The target is a STAS/SEC14 domain-containing protein from bacteria.

Target sequence: MSYTIAISENGQYIICRVIGSMTVEIGQEFAKEMDSISRANNIKRFLTDVREAPNISSIYQNYEYAYKDMIDLKLQRDIRSAILADTADATHNFLETVARNAGYDVRVFHDESAAIAWLNEEM

Starting nanobody, numbered sequentially along the chain: QVQLQESGGGLVQPGGSLRLSCAASGLSISRAYMSWYRQAPGKERELVATTSPSGSNIQYADSVKGRFTISRDNAKNTVSLQMNSLKPEDTAVYYCNLVEVETYRGGRYWGQGTQVTVSS

Predicted starting complex, target first:
């Protein structure tokens, strides 16, 4: 399981790049790390790059993540979160739907420039 | 390979001072956010202080504000934490943390920690 975390060049968003298959367990790990960096540096915008990491978790596991695990981890709810997935990869769309229904501002993108533009938008 | 080496921990009486240092190797901290965290037994790791790459943005936990000072020396590739007016509740393992500004690949790195014990 492998991912890297960094802060963008302009300092306005935190970047997680995932390598290998994306599971709920890996998502919990990097979500906690991104939340920690967010609180430390007052950065409320996240880019999660999963272009090389199709989501192999079941529908049930993704639902449980959005409605239980994110709450149990006490993740911040005022985060703008972009998921950057490969153009042919729809495996993250269900998580987007259930996370938005749980009250998190999450969107899936297939173009990095579009994701960054959205992350940089004013309120 | 990026490595962080903490030093300066030890035993000190309440009201005393310690200065922690973190030496980075494998990359320049001039392009990194540097932080200190601490973890007491049975507790979650908590932020103590953080400084942006230029040093222009510094944050402190409320519990240490006014007593601790984070500083960076990009020329020596070190970050320091001056801890004054120490209290028993400051007893913890203190960890240096580095988050890269991304150019190609990023990374987040931890030191092994240094023990600070404040006992009466």
């Amino acid at each position: 399981m492998s991912y890297t975390i960094a802060i963008s060049e302009n300092g306005q968003y935190i970047i997680c790049r995932v390598i290998g298959s994306m599971t709920v367990e890996i998502g919990q790990e990097f979500a906690k790390e991104m939340d920690s960096i967010s609180r430390a540096n007052n950065i409320k915008r996240f880019l999660t790059d999963v272009r090389e990491a199709p989501n192999i978790s079941s529908i049930y596991q993704n639902y449980e993540y959005a409605y239980k695990d994110m709450i149990d981890l006490k993740l911040q709810r005022d985060i703008r979160s972009a998921i950057l997935a490969d153009t042919a990869d729809a495996t993250h769309n269900f998580l987007e739907t259930v996370a938005r229904n749980a009250g998190y501002d999450v969107r899936v993108f297939h173009d990095e420039s579009a994701a960054i533009a959205w992350l940089n938008e004013e309120m | 390979q990026v490595q962080l080496q903490e030093s300066g921990g030890g035993l000190v009486q309440p009201g005393g001072s310690l200065r922690l240092s973190c030496a980075a190797s494998g990359l320049s901290i001039s392009r990194a956010y540097m932080s200190w965290y601490r973890q007491a037994p049975g507790k979650e790791r908590e932020l103590v202080a953080t400084t942006s790459p230029s040093g222009s943005n510094i944050q402190y936990a409320d519990s240490v504000k006014g007593r601790f000072t984070i500083s960076r020396d990009n020329a020596k590739n070190t970050v320091s934490l001056q801890m004054n007016s120490l209290k028993p509740e400051d007893t913890a393992v203190y960890y240096c943390n580095l988050v890269e500004v991304e150019t190609y690949r990023g990374g987040r790195y931890w030191g092994q920690g240094t023990q600070v014990t404040v006992s009466s």

All structures and binding effects described here were predicted by a model, and none was measured in an experiment.

## Candidate 1: G107S

The first swap put serine in place of Gly107, a residue in the nanobody's CDR3 loop whose backbone hydrogen-bonded to the backbone of target Ile5. The bottom line on G107S was poorer predicted binding.

The variant could not be placed reliably on the target. Adding a side chain may have disturbed the backbone pairing without supplying a useful contact in return. The starting nanobody remained the working design.

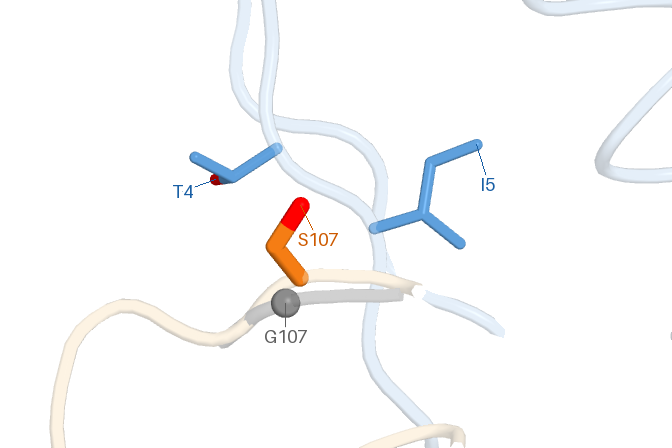
G107S beside target Thr4 and Ile5, with the old residue in gray, the new side chain in orange and the target's residues in blue. The close-ups each come from a single predicted structure, whose polar contacts are dashed; only those that persist from model to model count as bonds in the text.

## Candidate 2: Y33Q

Glutamine replaced Tyr33 in CDR1, which rested against target Ile7 and Asn41. Relative to the working design, Y33Q made the predicted interaction far weaker.

No trustworthy bound structure emerged. A flexible, polar glutamine was probably a poor substitute for the broad face of an aromatic ring.

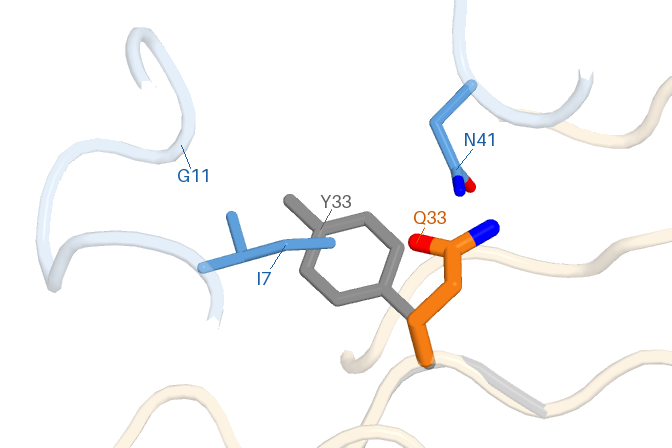
Y33Q laid onto the earlier design's pose, with target Ile7, Gly11 and Asn41.

## Candidate 3: V99L

Val99 in CDR3 nestled against a hydrophobic patch formed by target Ala6, Ile7 and Ile37. With leucine in its place, computed affinity for the target worsened sharply.

The new contacts were uncertain. Leucine is also hydrophobic, but it is longer and branches farther from the backbone, which suggests that shape mattered here.

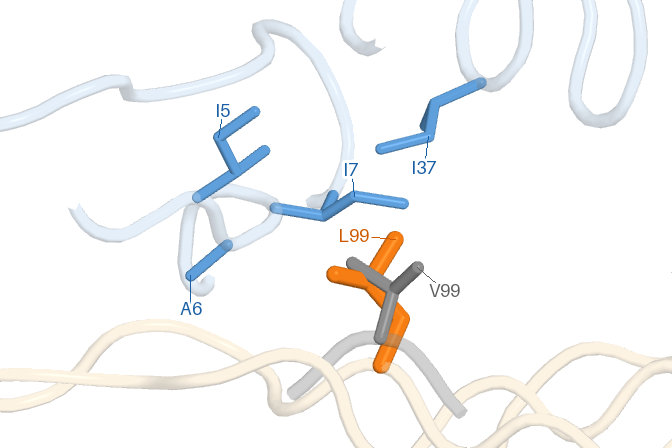
V99L among target Ile5, Ala6, Ile7 and Ile37.

## Candidate 4: Y33R

This candidate gave the binder arginine where Tyr33 lay against target Ile7 and Asn41. When Y33R was introduced, what we saw was much looser predicted binding.

The model found no convincing arrangement for the pair. A long, charged side chain may have been ill suited to covering the target's nonpolar Ile7.

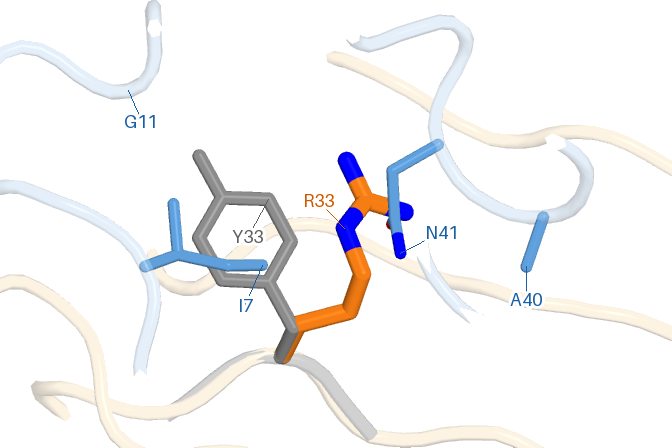
Y33R overlaid on the earlier design's pose, with target Ile7, Gly11, Ala40 and Asn41.

## Candidate 5: Y33V

Next, valine took the place of binder Tyr33 beside target Ile7 and Asn41. The Y33V variant was predicted to bind far less strongly.

Its position on the target was unresolved. Valine is nonpolar, but it was probably too short to span the surface that tyrosine had covered.

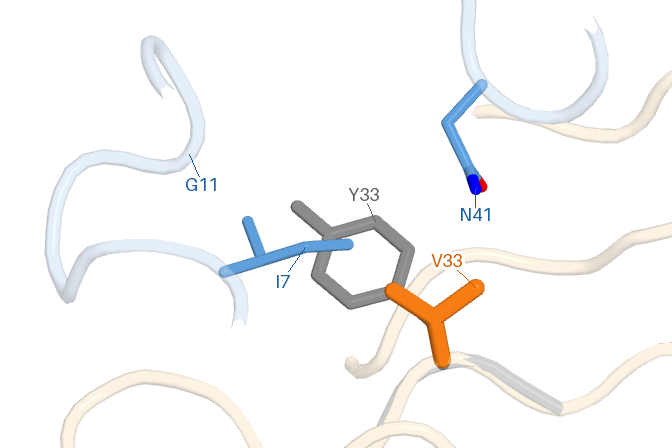
Y33V superimposed on the earlier design's pose, near target Ile7, Gly11 and Asn41.

## Candidate 6: G107R

Arginine replaced binder Gly107, the backbone partner of target Ile5. The verdict on G107R was much poorer modelled binding, a larger setback than with serine.

There was no dependable structure to inspect. The bulk or charge of arginine may have been hard to accommodate where the two backbones ran so close.

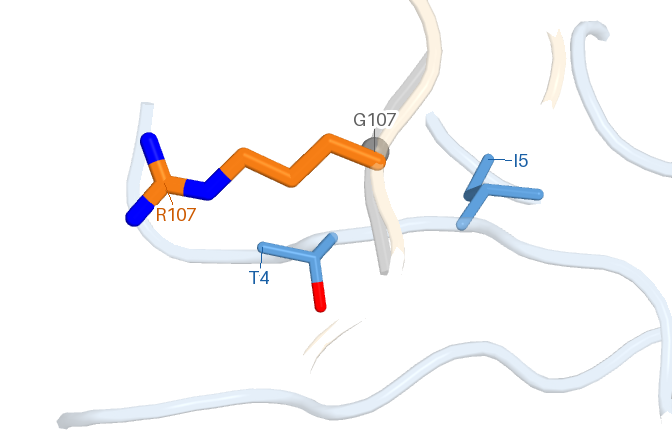
G107R next to target Thr4 and Ile5.

## Candidate 7: Y33F

Phenylalanine removed only the hydroxyl from binder Tyr33, the residue leaning on target Ile7 and Asn41. Compared with the working design, Y33F weakened the predicted interaction.

The loss was smaller than with the earlier swaps at this position, though the bound geometry was again uncertain. The ring likely did part of tyrosine's job, with the hydroxyl contributing in a way the contacts did not explain.

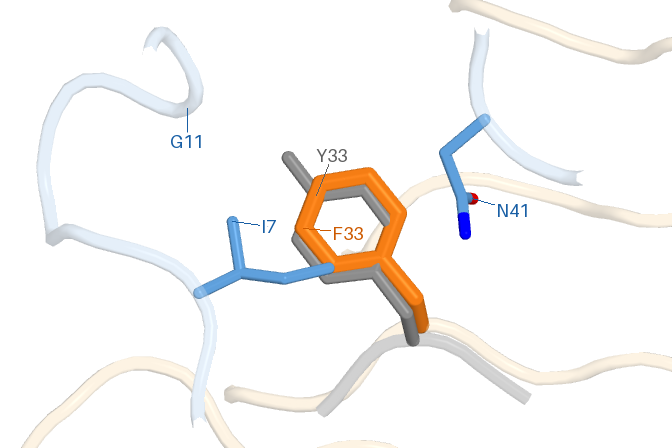
Y33F with target Ile7, Gly11 and Asn41.

## Candidate 8: Y33I

Here binder Tyr33, still in contact with target Ile7 and Asn41, became isoleucine. With Y33I, expected affinity for the target fell steeply.

No reliable complex came out of the prediction. As with valine, a branched hydrophobic side chain apparently could not stand in for a large, flat ring.

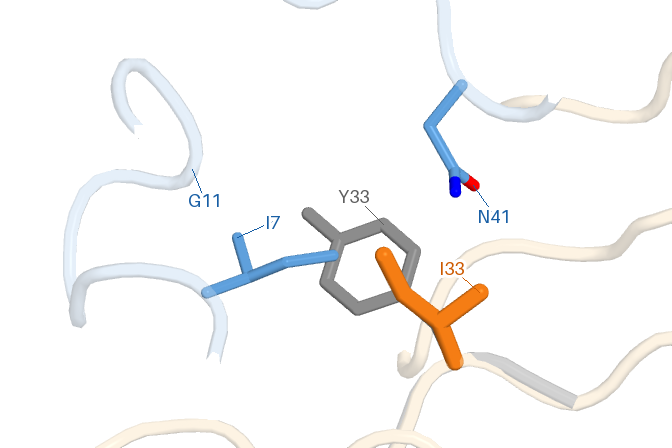
Y33I laid over the earlier design's pose, beside target Ile7, Gly11 and Asn41.

## Candidate 9: G106A

Alanine added a methyl group at Gly106 in CDR3, which only grazed target Thr4, Ile5 and Ala6. Introducing G106A gave looser binding in the model.

The variant's placement was unclear, and such faint original contacts did not explain the loss. One possibility is that the loop needed a backbone shape that glycine adopts more easily.

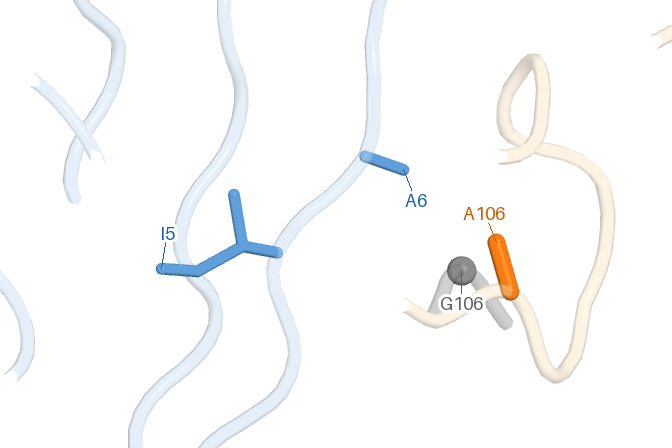
G106A near target Ile5 and Ala6.

## Candidate 10: Y33H

Histidine offered a different ring where binder Tyr33 met target Ile7 and Asn41. The Y33H variant was expected to bind much less strongly.

Its contacts could not be assigned with confidence. Histidine is smaller and more polar than phenylalanine, so its larger loss suggests that aromatic character alone was insufficient. The working design was still the starting nanobody.

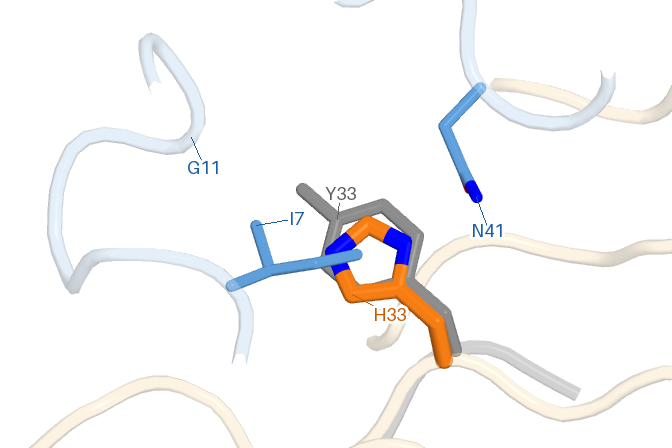
Y33H alongside target Ile7, Gly11 and Asn41.

## Candidate 11: T50S

Serine trimmed a methyl group from Thr50 in CDR2, which sat against target Ala40 and hydrogen-bonded to target Asn41. The upshot of T50S was improved predicted binding.

Binder Ser50 stayed against target Ala40, but its hydrogen bond now went to that residue's backbone in place of Asn41. Losing the methyl may have let the hydroxyl find a better angle to the target helix. T50S joined the working design.

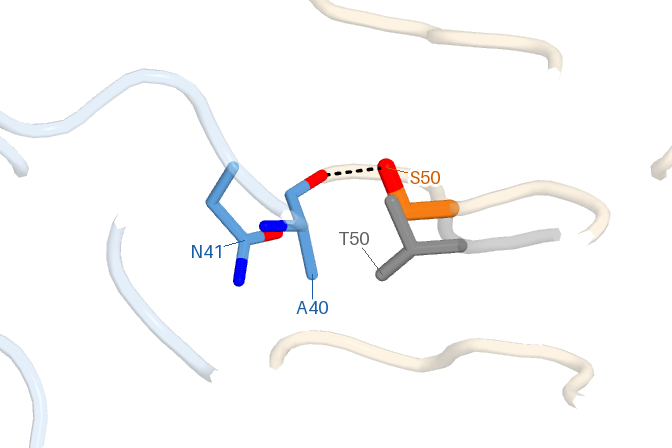
T50S beside target Ala40 and Asn41.

## Candidate 12: Y33R

With Ser50 now in the binder, arginine again replaced its Tyr33, the neighbor of target Ile7 and Asn41. Relative to the updated working design, Y33R made the computed interaction far weaker.

Once more, there was no credible bound arrangement. The change in CDR2 had apparently done nothing to ease the need for tyrosine, which stayed.

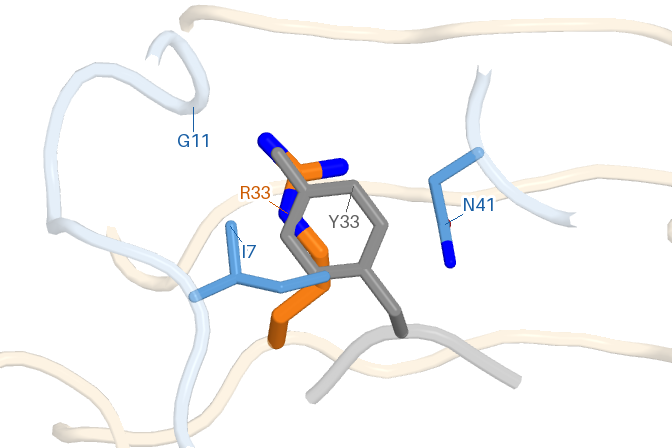
Y33R with target Ile7, Gly11 and Asn41.

## Candidate 13: R108F

Phenylalanine replaced Arg108 in CDR3, which hydrogen-bonded to Ser36 and pressed against Ile37 on the target helix. With R108F, predicted affinity for the target improved.

Binder Phe108 took different partners, packing against target Tyr3, Ile5 and Glu33, while its backbone hydrogen-bonded to that of Ile5. In the nanobody framework, Arg45 gained a salt bridge with target Glu33, and Tyr37 moved its hydrogen bond from the side chain of target Ser36 to its backbone.

The ring probably suited the largely nonpolar surface between strand and helix, although the framework contacts may also have contributed. R108F was carried forward with T50S.

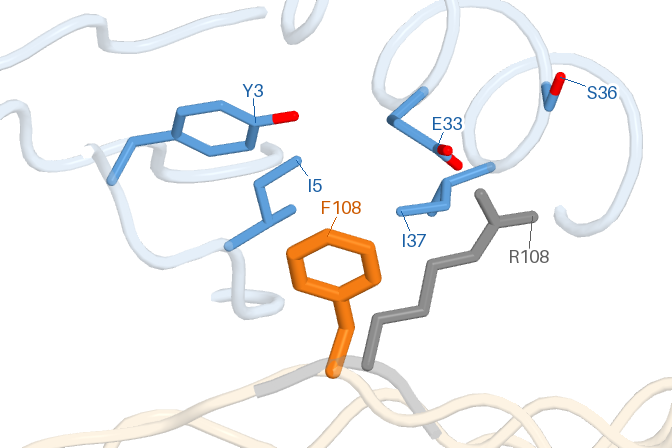
R108F among target Tyr3, Ile5, Glu33, Ser36 and Ile37.

## Candidate 14: V99P

Proline replaced binder Val99 on the patch made by target Ala6, Ile7 and Ile37. Once V99P was introduced, modelled binding became far looser.

The prediction did not settle on a clear complex. Proline restricts the backbone and lacks an amide hydrogen, so it may have distorted the stretch where neighboring binder Glu100 paired with target Ile7. As with leucine, valine's particular fit was probably lost too. The working design kept Val99.

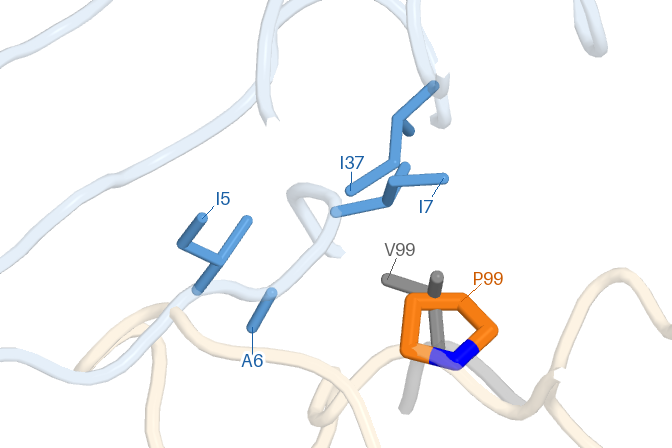
V99P overlaid on the earlier design's pose, with target Ile5, Ala6, Ile7 and Ile37.

## Candidate 15: G107N

Asparagine replaced binder Gly107, which by now only brushed target Ile5 and Ala6, the backbone pairing having passed to binder Phe108. The G107N variant was predicted to bind more strongly.

Binder Asn107 lay against target Thr4 and hydrogen-bonded to the backbone of target Ile5. These gains apparently outweighed the loss of packing between binder Glu102 and target Ala6, and the swap was kept.

Serine and arginine had been tried here before T50S and R108F, while glycine still made the backbone bond. The different outcome could therefore reflect asparagine's chemistry, its changed surroundings or both.

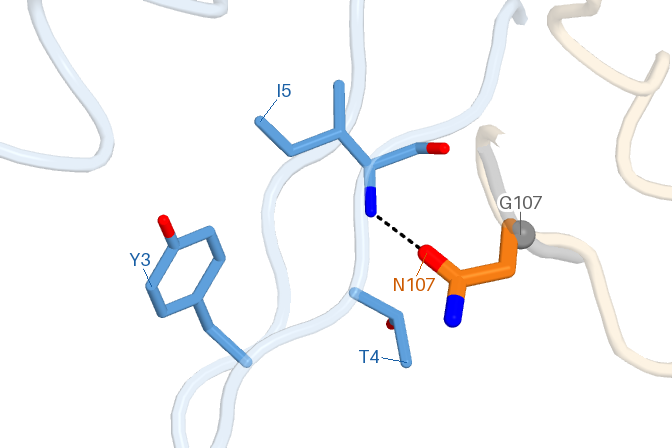
G107N beside target Tyr3, Thr4 and Ile5.

## The final design

The best design overall was T50S+G107N+R108F. It had a confidently modelled interface and was predicted to bind far better than the starting nanobody.

Final sequence: QVQLQESGGGLVQPGGSLRLSCAASGLSISRAYMSWYRQAPGKERELVASTSPSGSNIQYADSVKGRFTISRDNAKNTVSLQMNSLKPEDTAVYYCNLVEVETYRGNFYWGQGTQVTVSS

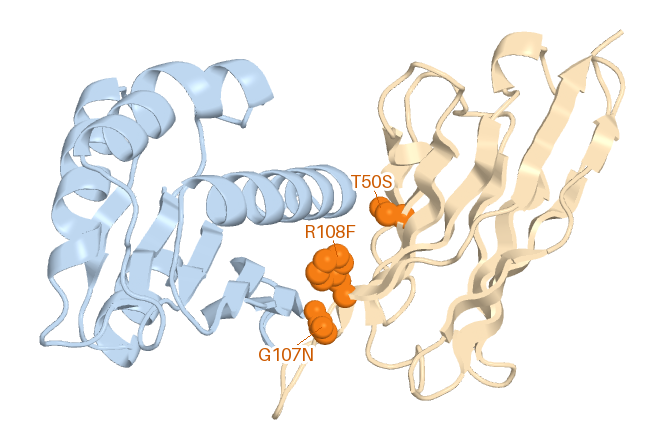
The whole final complex, with the target in pale blue, the binder in pale orange and the side chains changed by T50S+G107N+R108F as orange spheres.

## What this target wants from a binder

The predictions favored a CDR3 that paired with the target's strand backbone, with binder Glu100 and Glu102 bonding to target Ile7, and binder Phe108 to target Ile5. The preferred side chains along that loop were a compact hydrophobic valine at 99, an aromatic ring at 108 and, with that ring present, a hydrogen-bonding asparagine at 107.

Against the target helix, the model favored a small hydroxyl side chain at binder position 50, supported by framework Tyr37 and Leu47. Tyrosine at binder position 33 bridged helix and strand and outperformed every replacement tried. Salt bridges linked binder Arg31, Arg45 and Glu102 to target Glu9, Glu33 and Arg17, respectively, though no swap tested them directly.

The predictions argued against replacing the binder's Tyr33, even with phenylalanine, and against leucine or proline at 99. Alanine at 106 and serine or arginine at 107 were also swaps to avoid, at least in the starting loop.